# Substitutions in a minibinder against a Burkholderiaceae helix-turn-helix protein

The binder covers an exposed β-strand, a tryptophan-bearing loop and a neighbouring helical face on its target, a helix-turn-helix domain protein from Burkholderiaceae. The 67-residue starting design pairs its fourth strand with the target's strand and lays its helix across the helical face.

Target sequence: MAKEDKNWSGVAHVRIRLDILHSPAWRTLSFTARALFMDMRASLRSTNNGDINAALGTLSHKGWTSRTTILKAVAELTALGFIAKTRQGVGGPTTGSCSLFRFTDVPTFEQPRLGVSACKATFEYLVFKTLDEAEQALRDLAASEAKAKASKTK

Starting binder: DVVVVAAAADGDDDYNEAYIDVSGDEGIARISRKADSSEVTVYKPDYKNIEYLIGILKALDEFVAAN

Predicted structure:
Amino acid sequence: MAKEDKNWSGVAHVRIRLDILHSPAWRTLSFTARALFMDMRASLRSTNNGDINAALGTLSHKGWTSRTTILKAVAELTALGFIAKTRQGVGGPTTGSCSLFRFTDVPTFEQPRLGVSACKATFEYLVFKTLDEAEQALRDLAASEAKAKASKTK
Amino acid sequence: DVVVVAAAADGDDDYNEAYIDVSGDEGIARISRKADSSEVTVYKPDYKNIEYLIGILKALDEFVAAN
């Protein structure tokens, strides 16, 4: 009744490939990481892939309140092949200029002002053929993060 | 709270759709797939709390499994 009559033309929308939604990598993502994917994807336009950020300042109006939560979700999305870094941030993890990302299912056009090179879609999330392979990638991520944390406390 | 309300395809029988009633006035989301499409479209407002978006993502899992 009222739901079909709602004016949807002003509502933001996100298009997601079925090969993402069926992938073992997607099935393995935490729901927080899937939520970050959706909110980063909402910023995607026809020519700006590779210029997508996940800075807290960009995401705060969408209900994100923790830089640590965002960085953990970025690490999951990266490890499972949904996004790839196109520019390393400067001045620390969340200070100064932010890191930039591309979605791996979308081509990236060259953006010389940002130092972003052209790149075809690579579909990196498809390298995980089973849930076990995707879950192993997250265990490897967790082990790497634990090792890095231990080195800092020395 | 998140309340999922499924809708059948309308008179344009090429679509599978679901509507998700998320708490608050701007909380209704729509998940839509045209037949033969390789993509699903999710219509959602911005939320003050990501738990609402997580509710939509759970509904998306159900939608994909059914369609």

All structures and binding effects described here come from prediction, not from experiments. Each variant is built on and compared with the template, meaning the best design so far. Residues belong to the binder unless marked as the target's.

## Aspartate 21 to glutamine

This variant is predicted to bind more tightly and becomes the template. On the second strand, Asp21 forms a salt bridge with target Lys3, whereas Gln21 hydrogen-bonds to target Trp8. A like-charge approach between Asp46 and target Asp39 also disappears, so the benefit may be partly indirect.

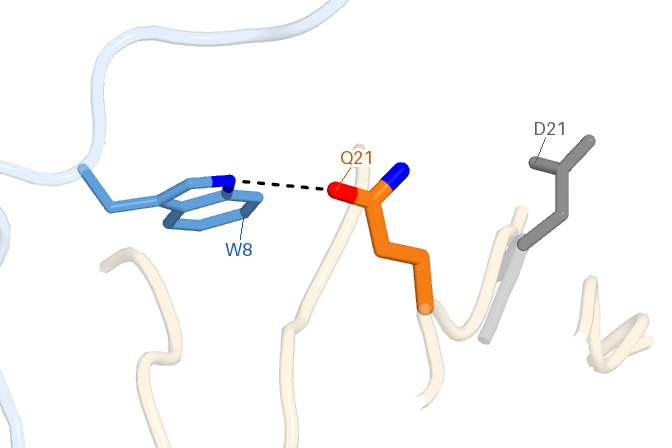
Aspartate 21 to glutamine beside target Trp8, with the old binder overlaid on the new pose (old side chain gray, new orange, target blue). These views use one predicted model apiece and draw its polar contacts as dashes; some don't hold up in repeat predictions, and the text doesn't count them.

## Valine 5 to aspartate, glutamine 21 to tryptophan, valine 40 to tyrosine

The combination ranks far worse, with no reliable binding arrangement. In the template, Val40 pairs its backbone with target Ile16 and nestles against target Leu18 and Leu21. Tyrosine may be too bulky there, though the other substitutions could also be responsible.

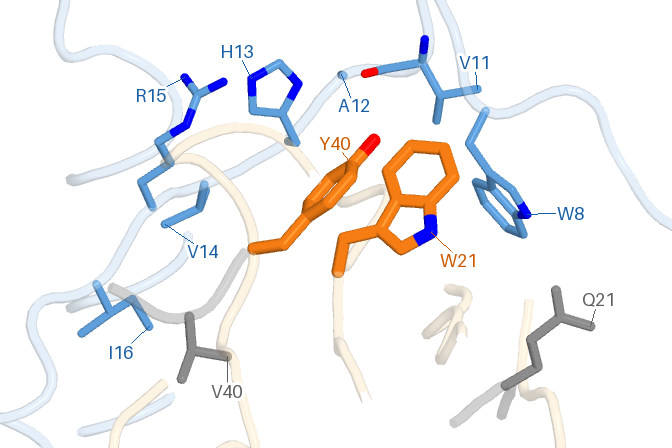
Valine 40 to tyrosine and glutamine 21 to tryptophan, overlaid on the earlier pose near target Trp8 and Val11 through Ile16.

## Leucine 57 to methionine

This substitution is predicted to be neutral and is not kept. From the helix, methionine reaches the same target residues as leucine (Phe31, Arg34, Ala35 and Met38), as suits a similarly sized hydrophobic side chain.

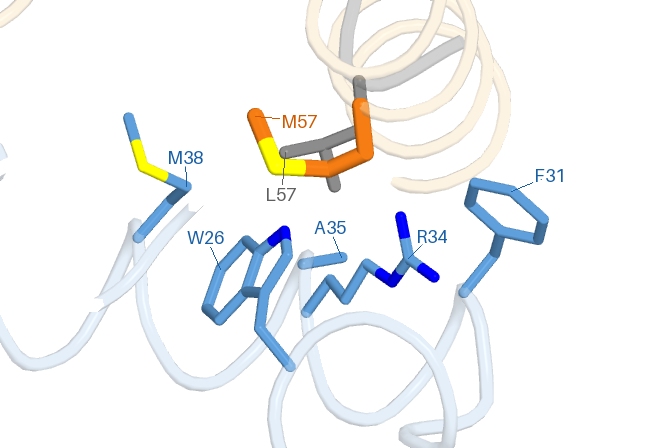
Leucine 57 to methionine among target Phe31, Arg34, Ala35 and Met38.

## Valine 5 to alanine, isoleucine 28 to threonine, glutamate 39 to aspartate

The variant scores about level with the template, which stays. Position 5 has no consistent target contact either way. Thr28 only grazes target Trp8, and Asp39 loosens the packing along target Arg15, Ile16 and Arg17, suggesting that these contacts have some slack.

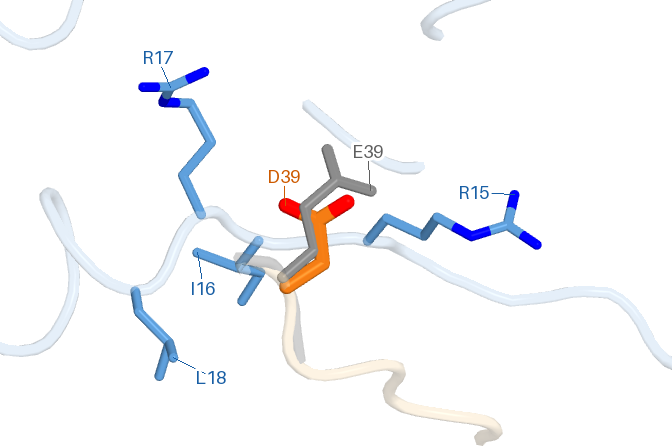
Glutamate 39 to aspartate beside target Arg15 through Leu18.

## Valine 5 to arginine, glutamine 21 to lysine, leucine 60 to asparagine

Together these are expected to reduce affinity sharply, and the binder cannot be placed with confidence. Leu60 normally rests on target Leu21, a nonpolar partner that probably suits asparagine poorly, but its effect is not isolated.

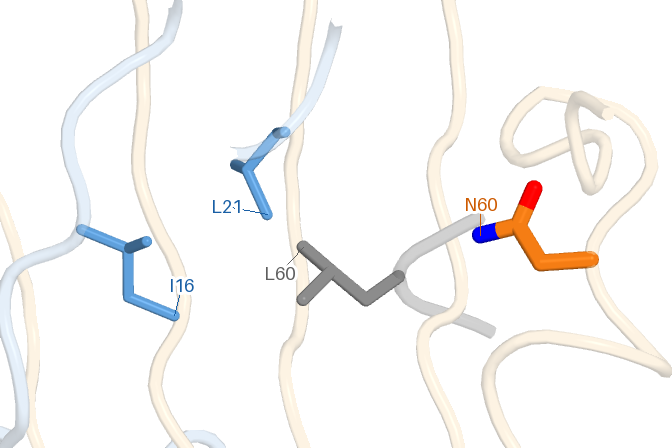
Leucine 60 to asparagine, overlaid on the earlier pose near target Ile16 and Leu21.

## Alanine 29 to proline, tyrosine 43 to phenylalanine, leucine 60 to phenylalanine

This set scores far below the template and yields no dependable complex. Proline could disrupt the third strand, Phe60 could crowd target Leu21, and Phe43 lacks the hydroxyl of a ring that lay against target Trp8, Val11 and His13. Any of these might contribute.

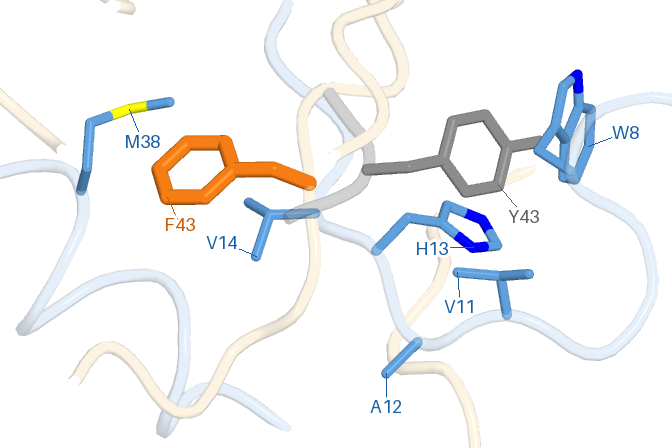
Tyrosine 43 to phenylalanine near target Trp8, Val11 and His13.

## Leucine 57 to serine

The serine variant is predicted to bind more weakly. It still touches target Arg34 but loses target Phe31, Ala35 and Met38, and packing also thins along the fourth strand. A small polar group apparently cannot cover this largely hydrophobic patch.

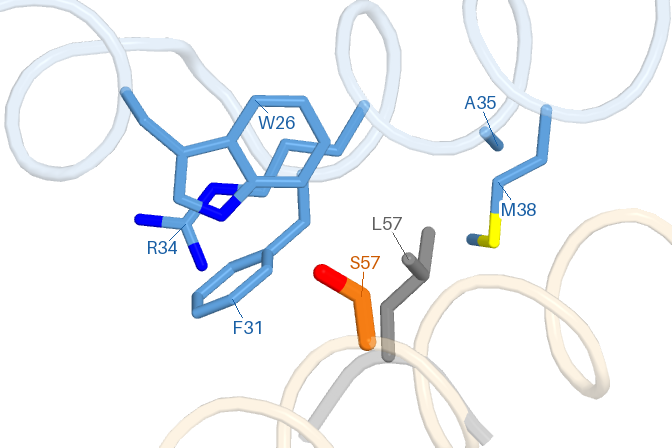
Leucine 57 to serine facing target Phe31, Arg34, Ala35 and Met38.

## Alanine 29 to phenylalanine, lysine 48 to tyrosine, leucine 57 to methionine

This variant ranks worse. Phe29 and Tyr48 only skim the target, like their predecessors, while Met57 misses target Ala35. Since methionine alone is neutral, the cost probably involves the aromatic substitutions, although their contacts do not show how.

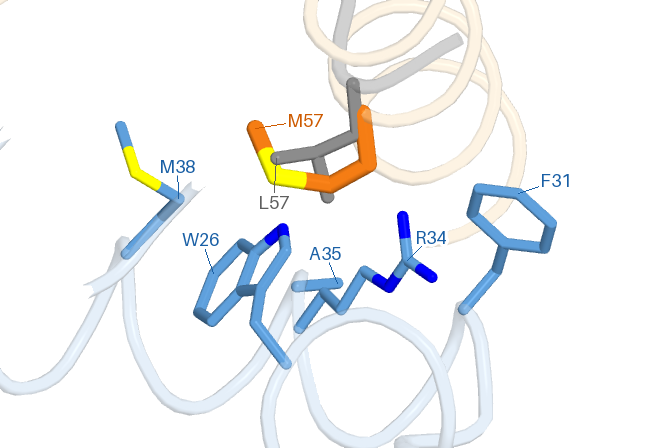
Leucine 57 to methionine with target Phe31, Arg34, Ala35 and Met38.

## Lysine 44 to phenylalanine, proline 45 to arginine, leucine 57 to aspartate

The trio is predicted to be strongly deleterious, despite several new contacts. In the loop, Phe44 meets target Val14 and Ala42, and Arg45 hydrogen-bonds to the backbone of target Asn7. Asp57 gains a salt bridge to target Arg34 but abandons target Ala35 and Met38. Placing charge on that patch is a plausible cause, though losing proline's rigidity may matter too.

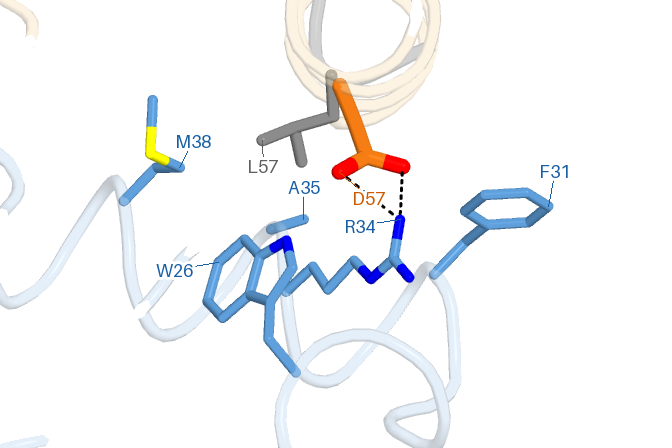
Leucine 57 to aspartate near target Phe31, Arg34, Ala35 and Met38.

## Leucine 53 to phenylalanine, leucine 57 to isoleucine, aspartate 61 to leucine

These helix substitutions rank far worse, leaving the binder's placement uncertain. They reshape both leucines that cover target Ala35 and Met38 and remove the charge that pairs with target Arg34. Poor fit and the lost salt bridge are both possible explanations.

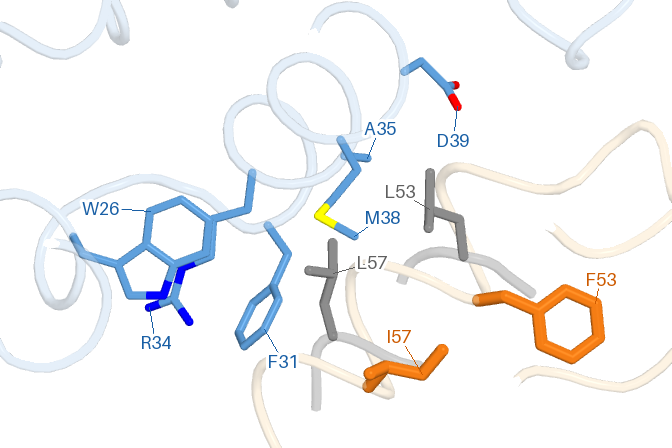
Leucine 53 to phenylalanine and leucine 57 to isoleucine, overlaid on the earlier pose near target Phe31, Ala35 and Met38.

## Tyrosine 47 to histidine, lysine 48 to leucine, leucine 57 to methionine

Predicted affinity is essentially unchanged, so the template stays. Both loop positions have only marginal contacts around target Lys62 to lose. Met57 trades target Phe31 for target Trp26 while holding the rest of its patch.

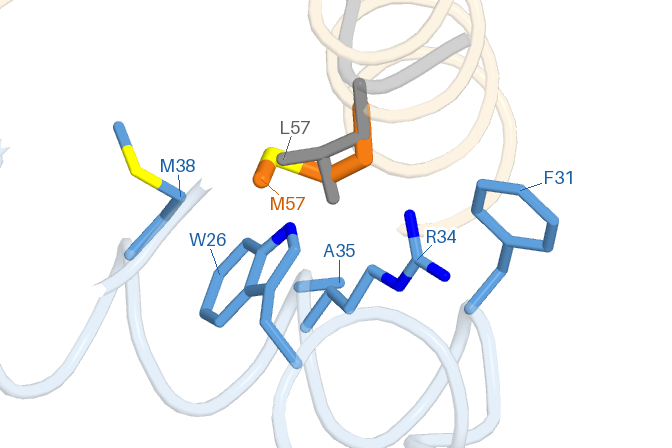
Leucine 57 to methionine beside target Trp26, Phe31 and Met38.

## Tyrosine 15 to aspartate, serine 38 to aspartate, lysine 44 to phenylalanine

This combination is expected to enhance affinity, and all three substitutions join Gln21 in the template. Asp15 makes no lasting target contact, and Asp38 preserves the backbone hydrogen bond to target Leu18.

Lys44 had a salt bridge to target Asp39 but sat near the like charge of target Lys62. Phe44 gives up both and lies against target Ala12, His13 and Val14, while Tyr47 now hydrogen-bonds to target Asp39. Better packing with less repulsion is a reasonable explanation, but Phe44 is never tested alone and also appears in the much poorer Asp57 variant.

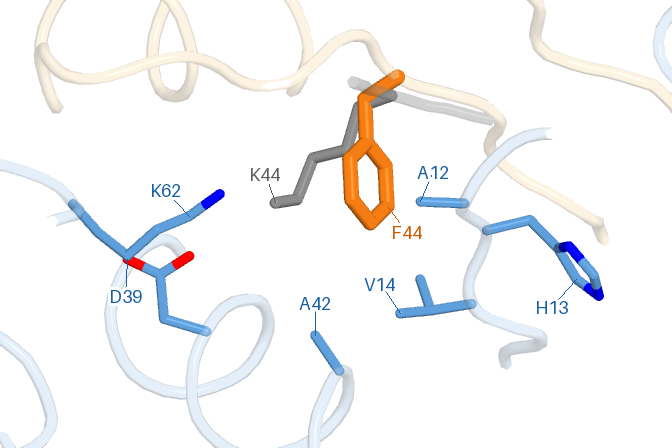
Lysine 44 to phenylalanine among target Ala12, His13, Val14, Asp39 and Lys62.

## Alanine 29 to valine

Valine scores below the new template. Either residue only brushes target Trp8, so direct contacts do not explain the drop. Elsewhere, Phe44 stops packing against target Ala12 and Asp46 loses its salt bridge to target Lys62, suggesting an indirect shift.

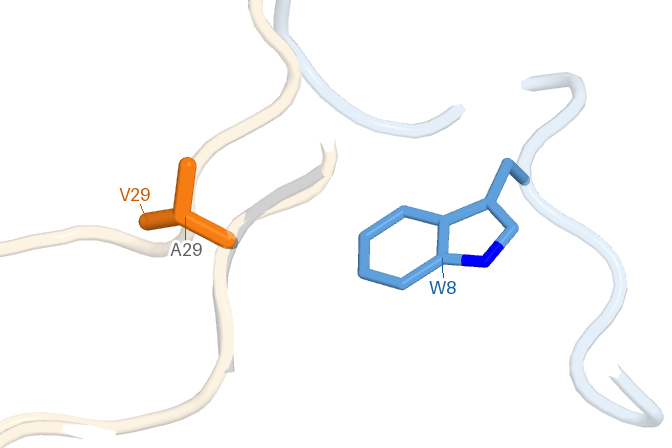
Alanine 29 to valine near target Trp8.

## Aspartate 46 to glutamine

This loop substitution is predicted to weaken binding. Uncharged glutamine cannot replace the salt bridge to target Lys62, which likely accounts for some of the loss. Gln21 also disengages from target Trp8, and Phe44 loses packing with target Ala12.

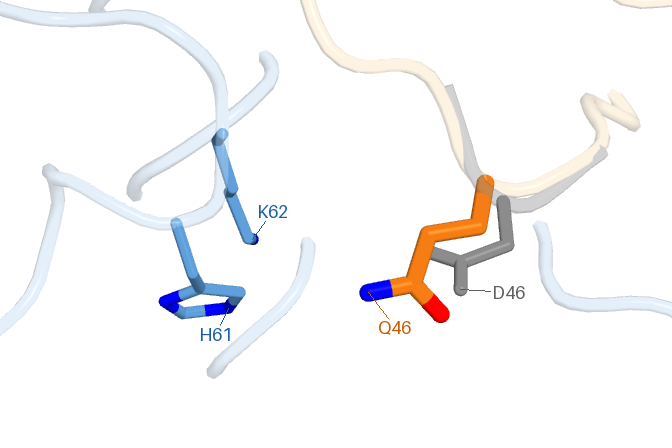
Aspartate 46 to glutamine beside target His61 and Lys62.

## Glutamine 21 to aspartate

The reversion ranks about the same, and Gln21 is retained. Aspartate gives up the hydrogen bond and close packing with target Trp8 at no evident cost, so glutamine's earlier advantage seems to depend on the surrounding sequence.

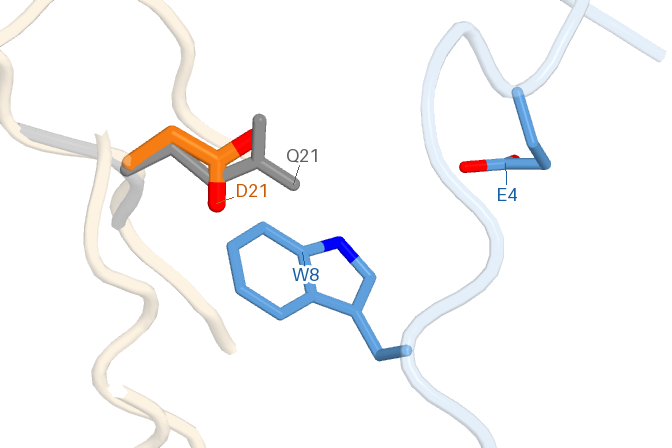
Glutamine 21 to aspartate near target Glu4 and Trp8.

## Aspartate 38 to valine

Valine is predicted to be deleterious here. The backbone bond to target Leu18 survives, but Gln21 loses target Trp8 and Phe44 packs less extensively. This loop may prefer a polar residue near target Arg17, although no salt bridge is seen there.

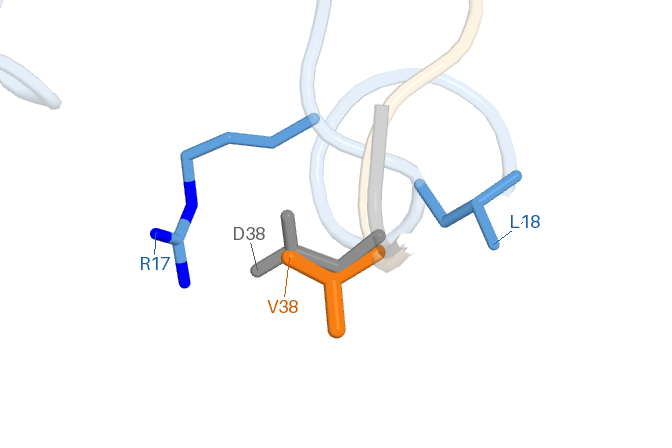
Aspartate 38 to valine beside target Arg17 and Leu18.

## Aspartate 61 to glutamate

The variant scores on a par with the template and is not adopted. Aspartate pairs with target Arg27 and Arg34, whereas the longer glutamate keeps only the latter. One salt bridge appears to suffice.

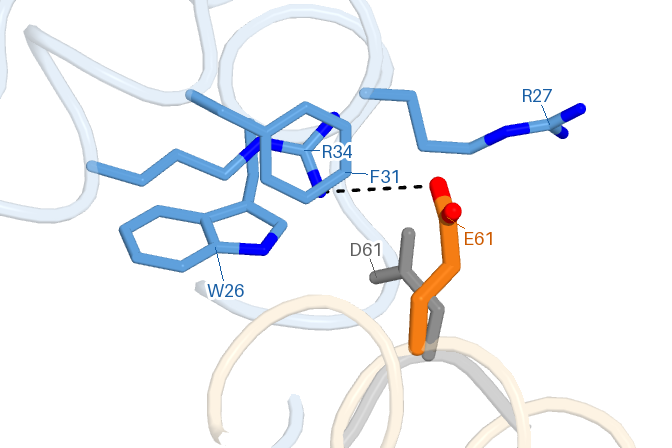
Aspartate 61 to glutamate near target Arg27 and Arg34.

## The best design and what this target wants

The best design ranks far better than the start. It carries tyrosine 15 to aspartate, aspartate 21 to glutamine, serine 38 to aspartate and lysine 44 to phenylalanine.

Final binder: DVVVVAAAADGDDDDNEAYIQVSGDEGIARISRKADSDEVTVYFPDYKNIEYLIGILKALDEFVAAN

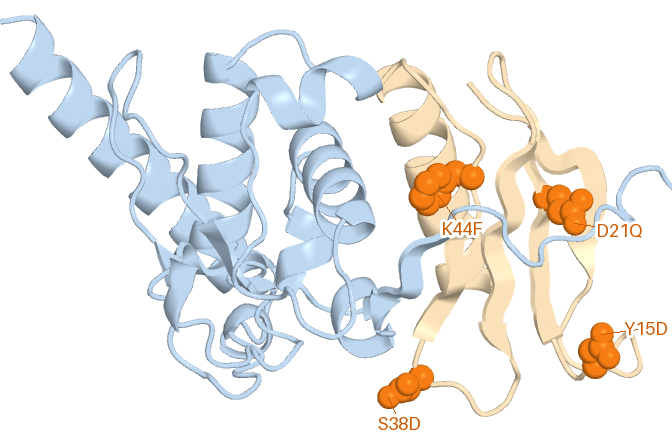
The final complex, with the target pale blue, the binder pale orange and the substituted side chains as orange spheres.

The predictions favor a binder that extends the target's sheet, with the backbones of positions 38, 40, 42 and 44 bonding to target Leu18, Ile16, Val14 and Ala12. The best design has compact valines at 40 and 42, aromatic rings at 43 and 44, and aspartate rather than valine at 38. An acid is preferred at 46, opposite target Lys62, while 21 accepts glutamine or aspartate in the final background.

On the helix, the predictions favor leucine or methionine at 57, set between the retained leucines at 53 and 60, with either acid at 61 facing target Arg34. They argue against small polar or charged residues at 57 and against enlarging Ala29. Extra bulk at 40, 53 or 60 and polarity at 60 also look risky, though that evidence comes only from combined substitutions.